Designing an Antibody Fv Against Dihydroneopterin Aldolase

The target is dihydroneopterin aldolase from Paraburkholderia, a folate biosynthesis enzyme; the sequence may represent one domain.

Target sequence: MNVIDRNVIERPHLASSEMDLIFIEGFEGETVIGIDADELHDRQPVRIDLWAGVPHSHACDTDRIGDTIDYSKVHAALESLLAAHKMQLLEALAESVAQMLLVDFGAHWVRVSLAKPNKFSNVKAVGVTIERTVRWP

Starting antibody Fv: VH: DVQLQESGPSLVKPSQTLSLTCSVTGDSIDDYLWSWIRKFPGNRLEYMGYVYNDDTISYNPSLKSRISITRDTSKNQYYLDLNSVTTEDTATYYCANIPFDYWGQGTLVTVSA VL: DIVLTQSPATLSVTPGNSVSLSCRASQSIAAVMHWYQQKSHESPRLLIKATDTLVSGIPSRFSGSGSGTDFTLSINSVETEDFGMYFCQQFFLLTLTFGGGTKLEIK

Here is the predicted structure of the unmutated complex.
């Protein structure tokens, strides 16, 4: 039921019977992003909001960080990604964040929003939001 | 649980296409990241690419001109096609999910005239 | 293009001793390095995910650490079942690479 999950949910539509979320809201950074000539070399503000879901948090039962997603590592990975990426499109950068959460951190569902808050003077932000789902046994 | 099994020819001639199948049992292949990895003589591992649902595919740049990874959810299988093989493509080929916690047993493919 | 360089290529150890295996990245990556064991005629097995998170079912004598460019897999009190190949793996910026491997063998 993947198309409906991608198009309608404010919160994850669970691929399993239970899923717990971690999130980072309001991550603010700077990076070189965009295709306009004045964007090619100058860092600009970007905002990242992300949600990542895992099957019912085993960490609540075991009190072990290894049974959930470590948001401190996610935060550090976001910093490294903003510093090192070579992408021009927000969509490509957002995909990299999503795949990092799925592949490196074991999320089963992710939502990633990536925005330029200063692109237009009469707009709060322009950006992209993507969702991805991966099943785990 | 989830089990993966590679199948296909063990001998392929140079310039032909190497075609392998990964059969998945124990769960549906939907919404998994499915990859092909090969191990050369000398134990070097090489990531070849993955498929993530029908819209997202990633290939190792060194192979991009020759590789295709596809899937068939009705058969619960995904596939590797590697075109224009040479003897340097001789390797053990594995199917695996990402983050690589489920692997097939591997199939040795020899490219030889 | 992130190259992972593992050292040493071969490490000989007497069971009971502790060892550390090195993986160096050609550029800084996030603290997200994965480690695999592969014994002869077997498929690789994931040991450590995300640098230091021990996979369920893996013995606690295995641990991981590191950041930036330098990452380490440690085995405290090596057992005979631990001999084999060890690979590091990263997936930064959608670029997936494995290290060249370290062979752990009996001294």
């Amino acid at each position: 039921m993947n198309v409906i999950d991608r198009n309608v949910i404010e919160r994850p539509h669970l691929a399993s019977s239970e899923m717990d979320l971690i999130f980072i809201e309001g991550f603010e950074g700077e990076t070189v992003i965009g295709i306009d000539a004045d964007e090619l070399h100058d860092r600009q503000p970007v905002r990242i909001d992300l949600w990542a879901g895992v099957p019912h948090s085993h960490a609540c039962d075991t009190d072990r960080i290894g049974d959930t997603i470590d948001y401190s590592k996610v935060h550090a990975a976001l910093e490294s990604l903003l510093a090192a990426h070579k992408m021009q499109l927000l969509e490509a950068l957002a995909e990299s964040v999503a795949q990092m959460l799925l592949v490196d951190f074991g999320a089963h569902w992710v939502r990633v929003s990536l925005a330029k808050p200063n692109k237009f003077s009469n707009v709060k932000a322009v950006g992209v939001t993507i969702e991805r789902t991966v099943r785990w046994p | 649980d989830v089990q993966l099994q590679e199948s296909g020819p063990s001998l392929v001639k140079p310039s032909q296409t190497l075609s392998l199948t990964c059969s998945v049992t124990g769960d549906s292949i939907d919404d998994y990241l499915w990859s092909w990895i090969r191990k050369f003589p000398g134990n070097r591992l090489e990531y070849m690419g993955y498929v993530y649902n029908d819209d997202t595919i990633s290939y190792n740049p060194s192979l991009k001109s020759r590789i295709s990874i596809t899937r068939d959810t009705s058969k619960n299988q995904y596939y590797l096609d590697l075109n224009s093989v040479t003897t340097e493509d001789t390797a053990t080929y594995y199917c695996a999910n990402i983050p690589f916690d489920y692997w097939g047993q591997g199939t040795l493919v020899t490219v030889s005239a | 293009d992130i190259v992972l360089t593992q050292s040493p290529a071969t490490l000989s150890v007497t069971p009971g001793n502790s060892v550390s295996l090195s993986c160096r990245a050609s550029q800084s990556i996030a603290a997200v390095m994965h480690w695999y064991q592969q014994k002869s005629h077997e498929s690789p097995r994931l040991l450590i995910k995300a640098t230091d998170t021990l996979v369920s079912g893996i013995p606690s004598r295995f641990s991981g650490s590191g950041s930036g460019t330098d990452f380490t897999l440690s085995i405290n009190s090596v057992e005979t079942e631990d001999f084999g190949m060890y690979f590091c793996q990263q997936f930064f910026l959608l670029t997936l690479t494995f290290g060249g491997g370290t062979k752990l063998e009996i001294k």

The site spans helical stretches from Gly66 to Ala84 and Glu95 to Phe105, the loop residue His85, and a strand and loop from Arg132 to Pro137. Antibody residues are labeled HC (heavy chain) or LC (light chain), and unlabeled residues belong to the target. Numbering is sequential along each chain. Every structure and binding effect described here is predicted by computation, not measured. Each mutant is made from and compared with the incumbent, the best design so far.

1. The first mutant changes LC Val32 to Leu in CDR-L1, where the valine lies against Asp104 and Phe105. Predicted binding is improved, and this mutant becomes the incumbent. Leucine keeps those contacts and reaches Met100, while LC Lys49 gains a hydrogen bond to the Gly66 backbone. The longer side chain probably fills hydrophobic space that valine leaves open.

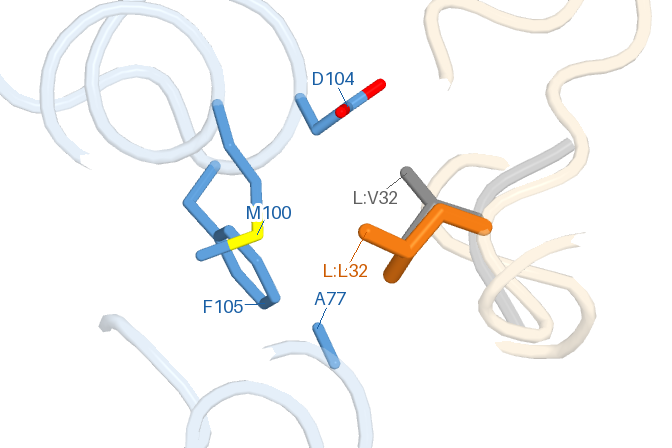
LC Val32 (gray) to Leu (orange), with target residues Ala77, Met100, Asp104 and Phe105 in blue. Throughout, dashed lines are the polar contacts of just the one model drawn; some don't hold up in repeat predictions, and the text doesn't count them.

2. Next comes LC Leu32 to Trp, replacing the side chain that meets Met100, Asp104 and Phe105. The result is a large predicted loss. No reliable complex emerges, so new contacts cannot be described, but the indole may be too bulky for this space.

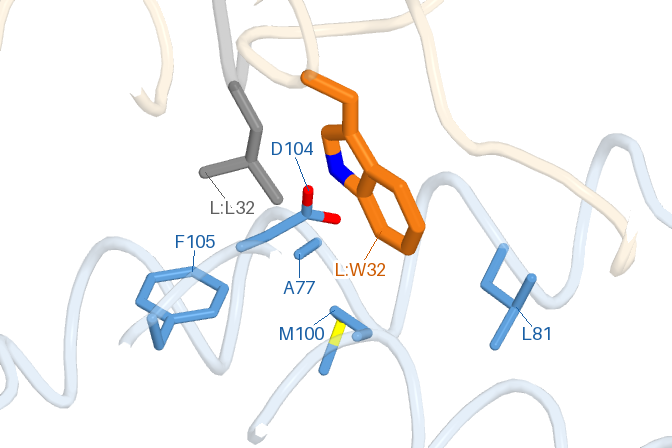
LC Leu32 to Trp, with Ala77, Leu81, Met100, Asp104 and Phe105.

3. This mutant combines LC Ala30 to Val, LC Leu32 to His and LC Phe91 to Tyr. The alanine touches Ala77, the leucine Met100, Asp104 and Phe105, and the phenylalanine, in CDR-L3, Gln99, Val103 and Asp104. It scores far below the incumbent. Its placement on the target is uncertain. Polar groups may sit poorly among the hydrophobic side chains here, though no single change can be blamed.

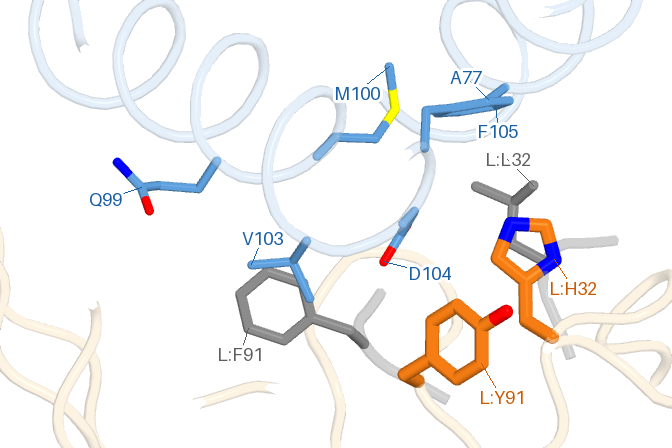
LC Phe91 to Tyr and LC Leu32 to His, with Ala77, Gln99, Met100, Val103, Asp104 and Phe105.

4. In CDR-L2, LC Leu54 to Phe replaces a residue that only grazes Gly66. Predicted binding is essentially unchanged, and the incumbent stays. The ring makes equally little contact, presumably because the position lies at the rim of the interface.

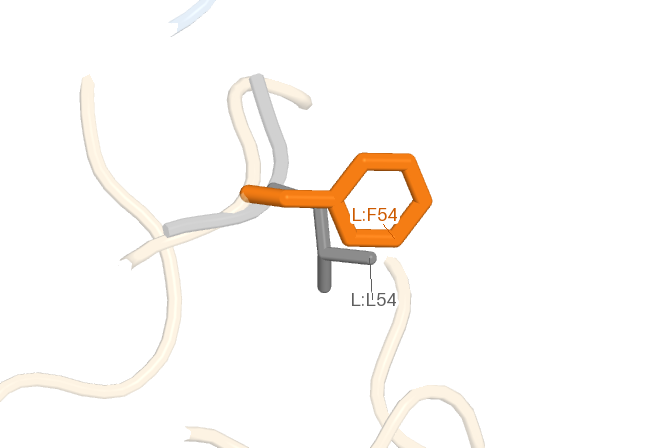
LC Leu54 to Phe, with no target residue near enough to draw.

5. LC Leu32 to Phe again alters the contact with Met100, Asp104 and Phe105. The calculation strongly disfavors it. The ring keeps these neighbors and adds Ala77, but the antibody shifts. HC Asp31 loses its backbone hydrogen bond to Arg135, HC Tyr52 its packing on Thr133, and HC Tyr102 its contact with Pro137. Together with the tryptophan mutant, this suggests that the space suits leucine but is too tight for a large ring.

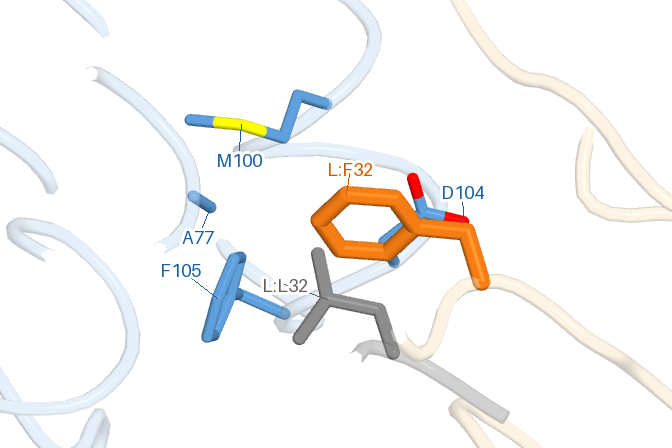
LC Leu32 to Phe, with Ala77, Met100, Asp104 and Phe105.

6. Here HC Asp101 to Thr accompanies LC Asp52 to Glu and LC Phe91 to Trp. Beforehand, HC Asp101 brushes Trp136 and Pro137, LC Asp52 forms a salt bridge with Lys73, and LC Phe91 meets Gln99, Val103 and Asp104. The mutant scores level with the incumbent and is not kept. In a shifted complex, threonine rests on Trp136 and Pro137, glutamate fails to keep the salt bridge, and tryptophan retains Gln99 and Val103 but not Asp104. Gains and losses may cancel.

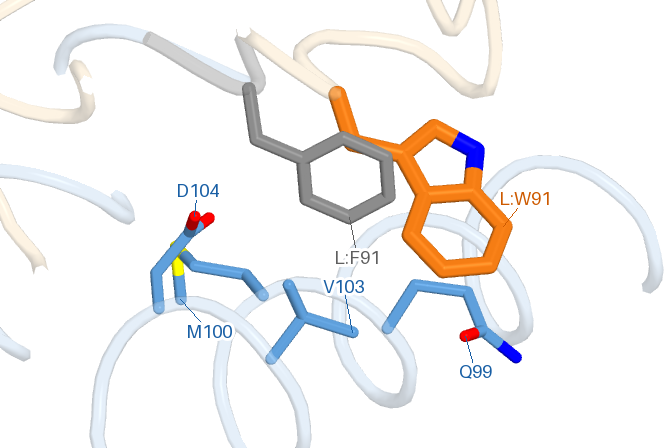
LC Phe91 to Trp, with Gln99, Met100, Val103 and Asp104.

7. HC Tyr32 to Leu, in CDR-H1, removes a ring lying along Arg135, Trp136 and Pro137. There is no clear predicted gain or loss. Leucine touches Val134 instead, while the backbone bond from HC Asp31 to Arg135 and the packing of HC Tyr52 on Thr133 disappear. This end of the site seems to tolerate different arrangements.

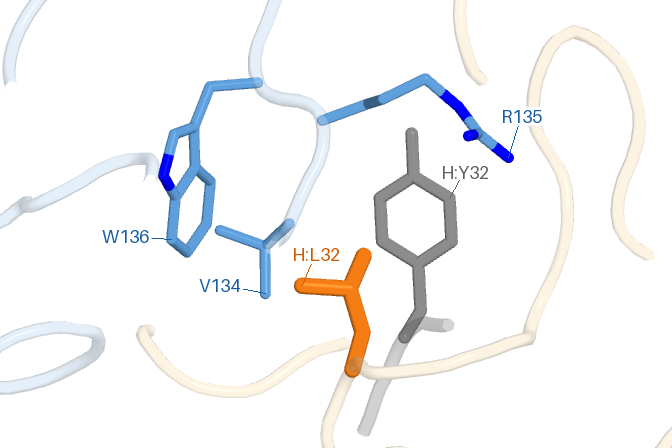
HC Tyr32 to Leu, with the earlier binder overlaid on the new pose beside Val134, Arg135 and Trp136.

8. LC His34 to Ser replaces a CDR-L1 residue that touches and hydrogen bonds to Asp104. Predicted binding stays about the same, so the histidine remains. Serine makes no lasting target contact, and HC Tyr50 loses its hydrogen bond to Gln99. The histidine's bond may be worth little overall, since polar groups must shed water to pair.

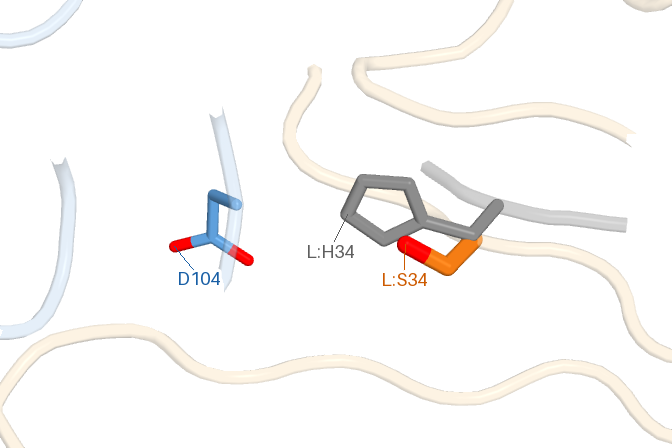
LC His34 to Ser, with Asp104.

9. LC Phe91 to Thr takes away the ring covering Gln99, Val103 and Asp104. Predicted binding is sharply reduced. Threonine hydrogen bonds to Asp104 but loses the packing. HC Tyr50 switches from Gln99 to Glu95, and the hydrogen bonds from LC Lys49 to Gly66 and LC Ala50 to Lys73 vanish. A small polar group apparently cannot replace a broad aromatic surface here.

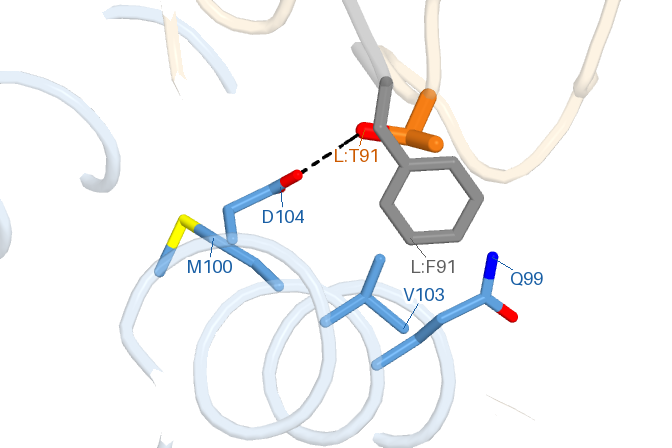
LC Phe91 to Thr, with Gln99, Met100, Val103 and Asp104.

10. This mutant carries LC Ala30 to Ile, LC Asp52 to Gly and LC Leu93 to Met. The old residues respectively touch Ala77, pair with Lys73, and lie against Leu81, Ala84 and His85. A large predicted loss follows. The antibody moves: isoleucine only skims Ser80, glycine has no stable contact, and methionine keeps just Ala84. LC Thr53 also loses its hydrogen bond to Lys73. The weakened hold along this helix is a plausible cause, but the changes cannot be separated.

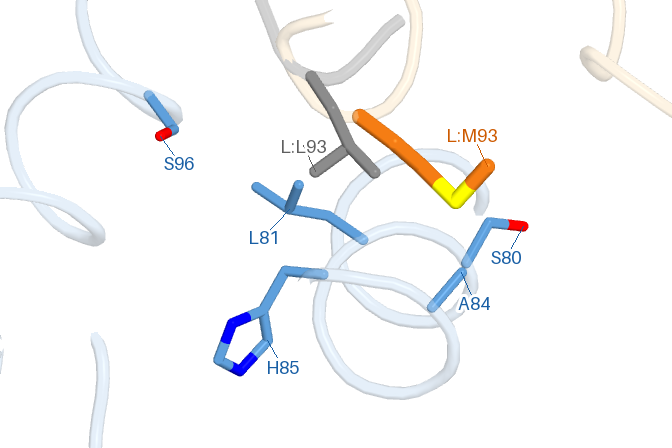
LC Leu93 to Met, with Ser80, Leu81, Ala84, His85 and Ser96.

11. In CDR-L3, LC Leu94 to Phe enlarges a residue resting on Ser96 and Gln99. The calculation favors neither version, and the incumbent stands. Phenylalanine adds Glu95, and LC Leu32 now reaches Ala77. Extra contact with this polar patch appears to bring little benefit.

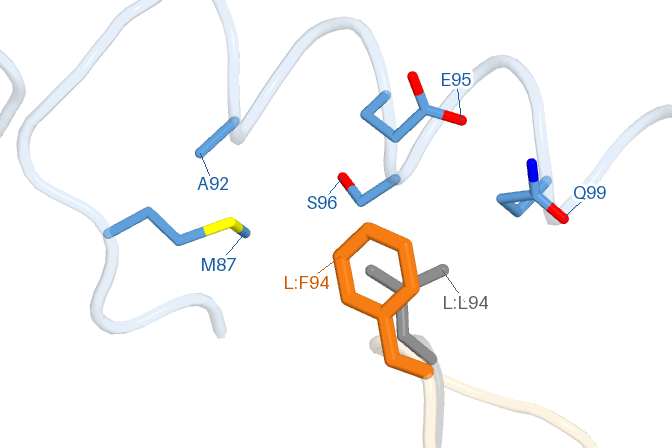
LC Leu94 to Phe, with Met87, Ala92, Glu95, Ser96 and Gln99.

12. HC Asp31 to Asn is combined with LC Ala50 to Leu and LC Leu94 to Met. The aspartate touches Arg135 and the alanine Lys73, each also bonding through its backbone, while the leucine meets Ser96 and Gln99. This mutant scores above the incumbent and replaces it, carrying all three changes forward. Asparagine still touches Arg135 but loses the bond. LC Leu50 keeps its hold on Lys73 and extends to Asp104 and Phe105, and methionine adds Glu95. LC Leu32 gains Ala77, while HC Tyr102 leaves Pro137 and LC Lys49 releases Gly66. Fuller hydrophobic cover of Phe105 could explain the predicted gain, although none of these changes is tested alone.

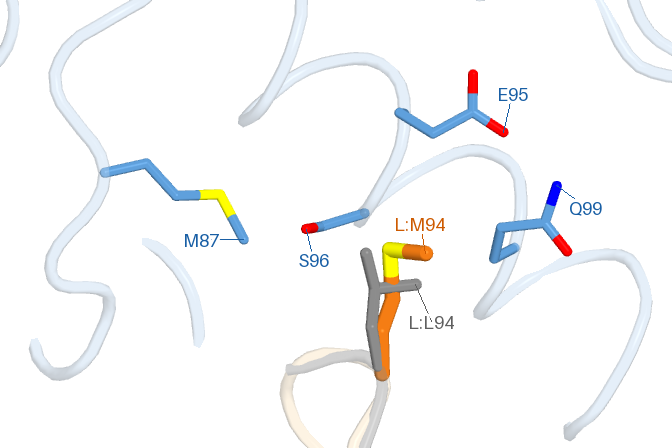
LC Leu94 to Met, with Met87, Glu95, Ser96 and Gln99.

13. HC Leu33 to Tyr alters a CDR-H1 residue in faint contact with Val103 and Val134. Predicted binding is about unchanged, and the leucine stays. Tyrosine rests against Gln99 and Val134 and hydrogen bonds to Gln99. Why these additions bring no advantage is unclear.

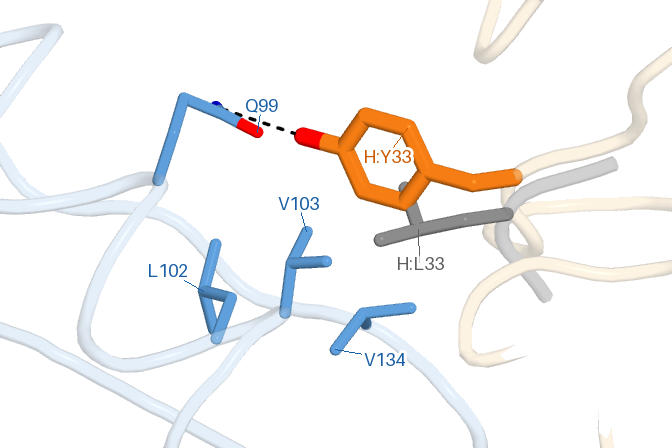
HC Leu33 to Tyr, with Gln99, Leu102, Val103 and Val134.

14. HC Asn31 to Leu replaces a side chain lying against Arg135. The mutant scores alongside the incumbent and is set aside. Leucine keeps the contact and restores the backbone hydrogen bond, which suggests that neither this bond nor side-chain polarity matters much here.

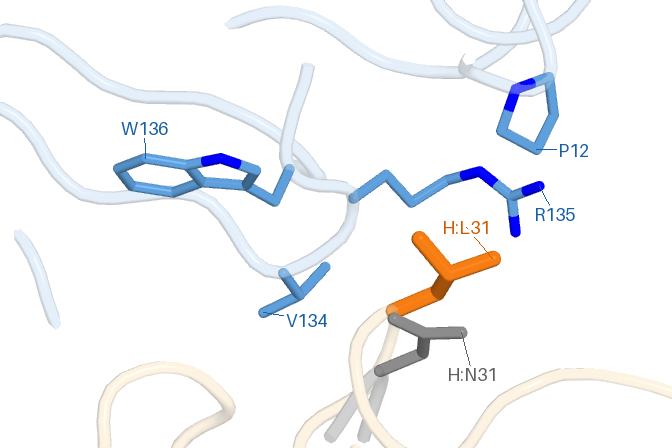
HC Asn31 to Leu, with Pro12, Val134, Arg135 and Trp136.

15. This mutant joins HC Leu33 to Asn, HC Tyr102 to Arg and LC Phe91 to Met. The leucine grazes Val103 and Val134, the tyrosine has no persistent contact, and the phenylalanine covers Gln99, Val103 and Asp104. Predicted binding is reduced. Asparagine merely brushes Val134, arginine finds no partner, and methionine retains only Val103. Losing the ring is a likely cause, consistent with the threonine mutant, but the other changes may contribute.

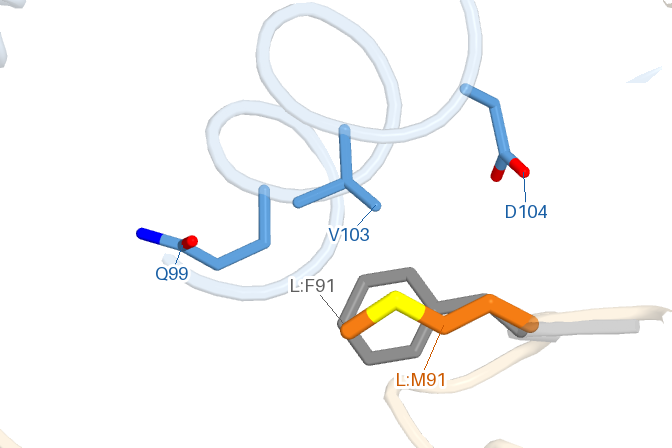
LC Phe91 to Met, with Gln99, Val103 and Asp104.

The best design overall is mutant 12, which differs from the start by LC Val32 to Leu, LC Ala50 to Leu, LC Leu94 to Met and HC Asp31 to Asn. It shows a large predicted gain over the start, and its interface is modeled with confidence.

Final sequence: VH: DVQLQESGPSLVKPSQTLSLTCSVTGDSIDNYLWSWIRKFPGNRLEYMGYVYNDDTISYNPSLKSRISITRDTSKNQYYLDLNSVTTEDTATYYCANIPFDYWGQGTLVTVSA VL: DIVLTQSPATLSVTPGNSVSLSCRASQSIAALMHWYQQKSHESPRLLIKLTDTLVSGIPSRFSGSGSGTDFTLSINSVETEDFGMYFCQQFFLMTLTFGGGTKLEIK

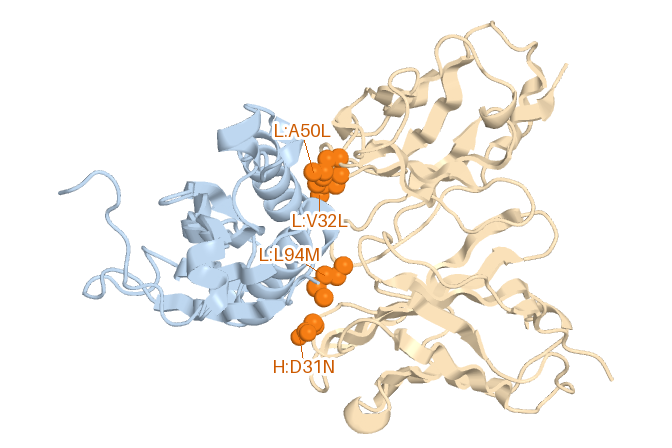
The whole final complex, with the target pale blue, the binder pale orange and the changed side chains as orange spheres.

The predictions favor close hydrophobic packing on the helix from Gln99 to Phe105. LC position 32 is best served by leucine, which meets Ala77, Met100, Asp104 and Phe105; valine does less well, and phenylalanine and tryptophan are strongly disfavored. LC position 91 appears to need a hydrophobic aromatic ring over Gln99 and Val103, and a small polar residue should be avoided there. Leucine at LC position 50 adds cover on Phe105, though its benefit is not isolated.

Around this core, the favored design holds Lys73 with LC Asp52 and LC Thr53, keeps a small LC Ala30 against Ala77, and places LC Phe92 and LC Leu93 along Ser80 to His85. HC Tyr50 bonds to Gln99, and HC Tyr52 lies along Arg132 to Val134. The single changes tried at HC positions 31 to 33 and LC positions 34, 54 and 94 make little predicted difference. For this target, the calculations favor side chains that fit the helical core without displacing the antibody, and extra contacts at the edges earn little.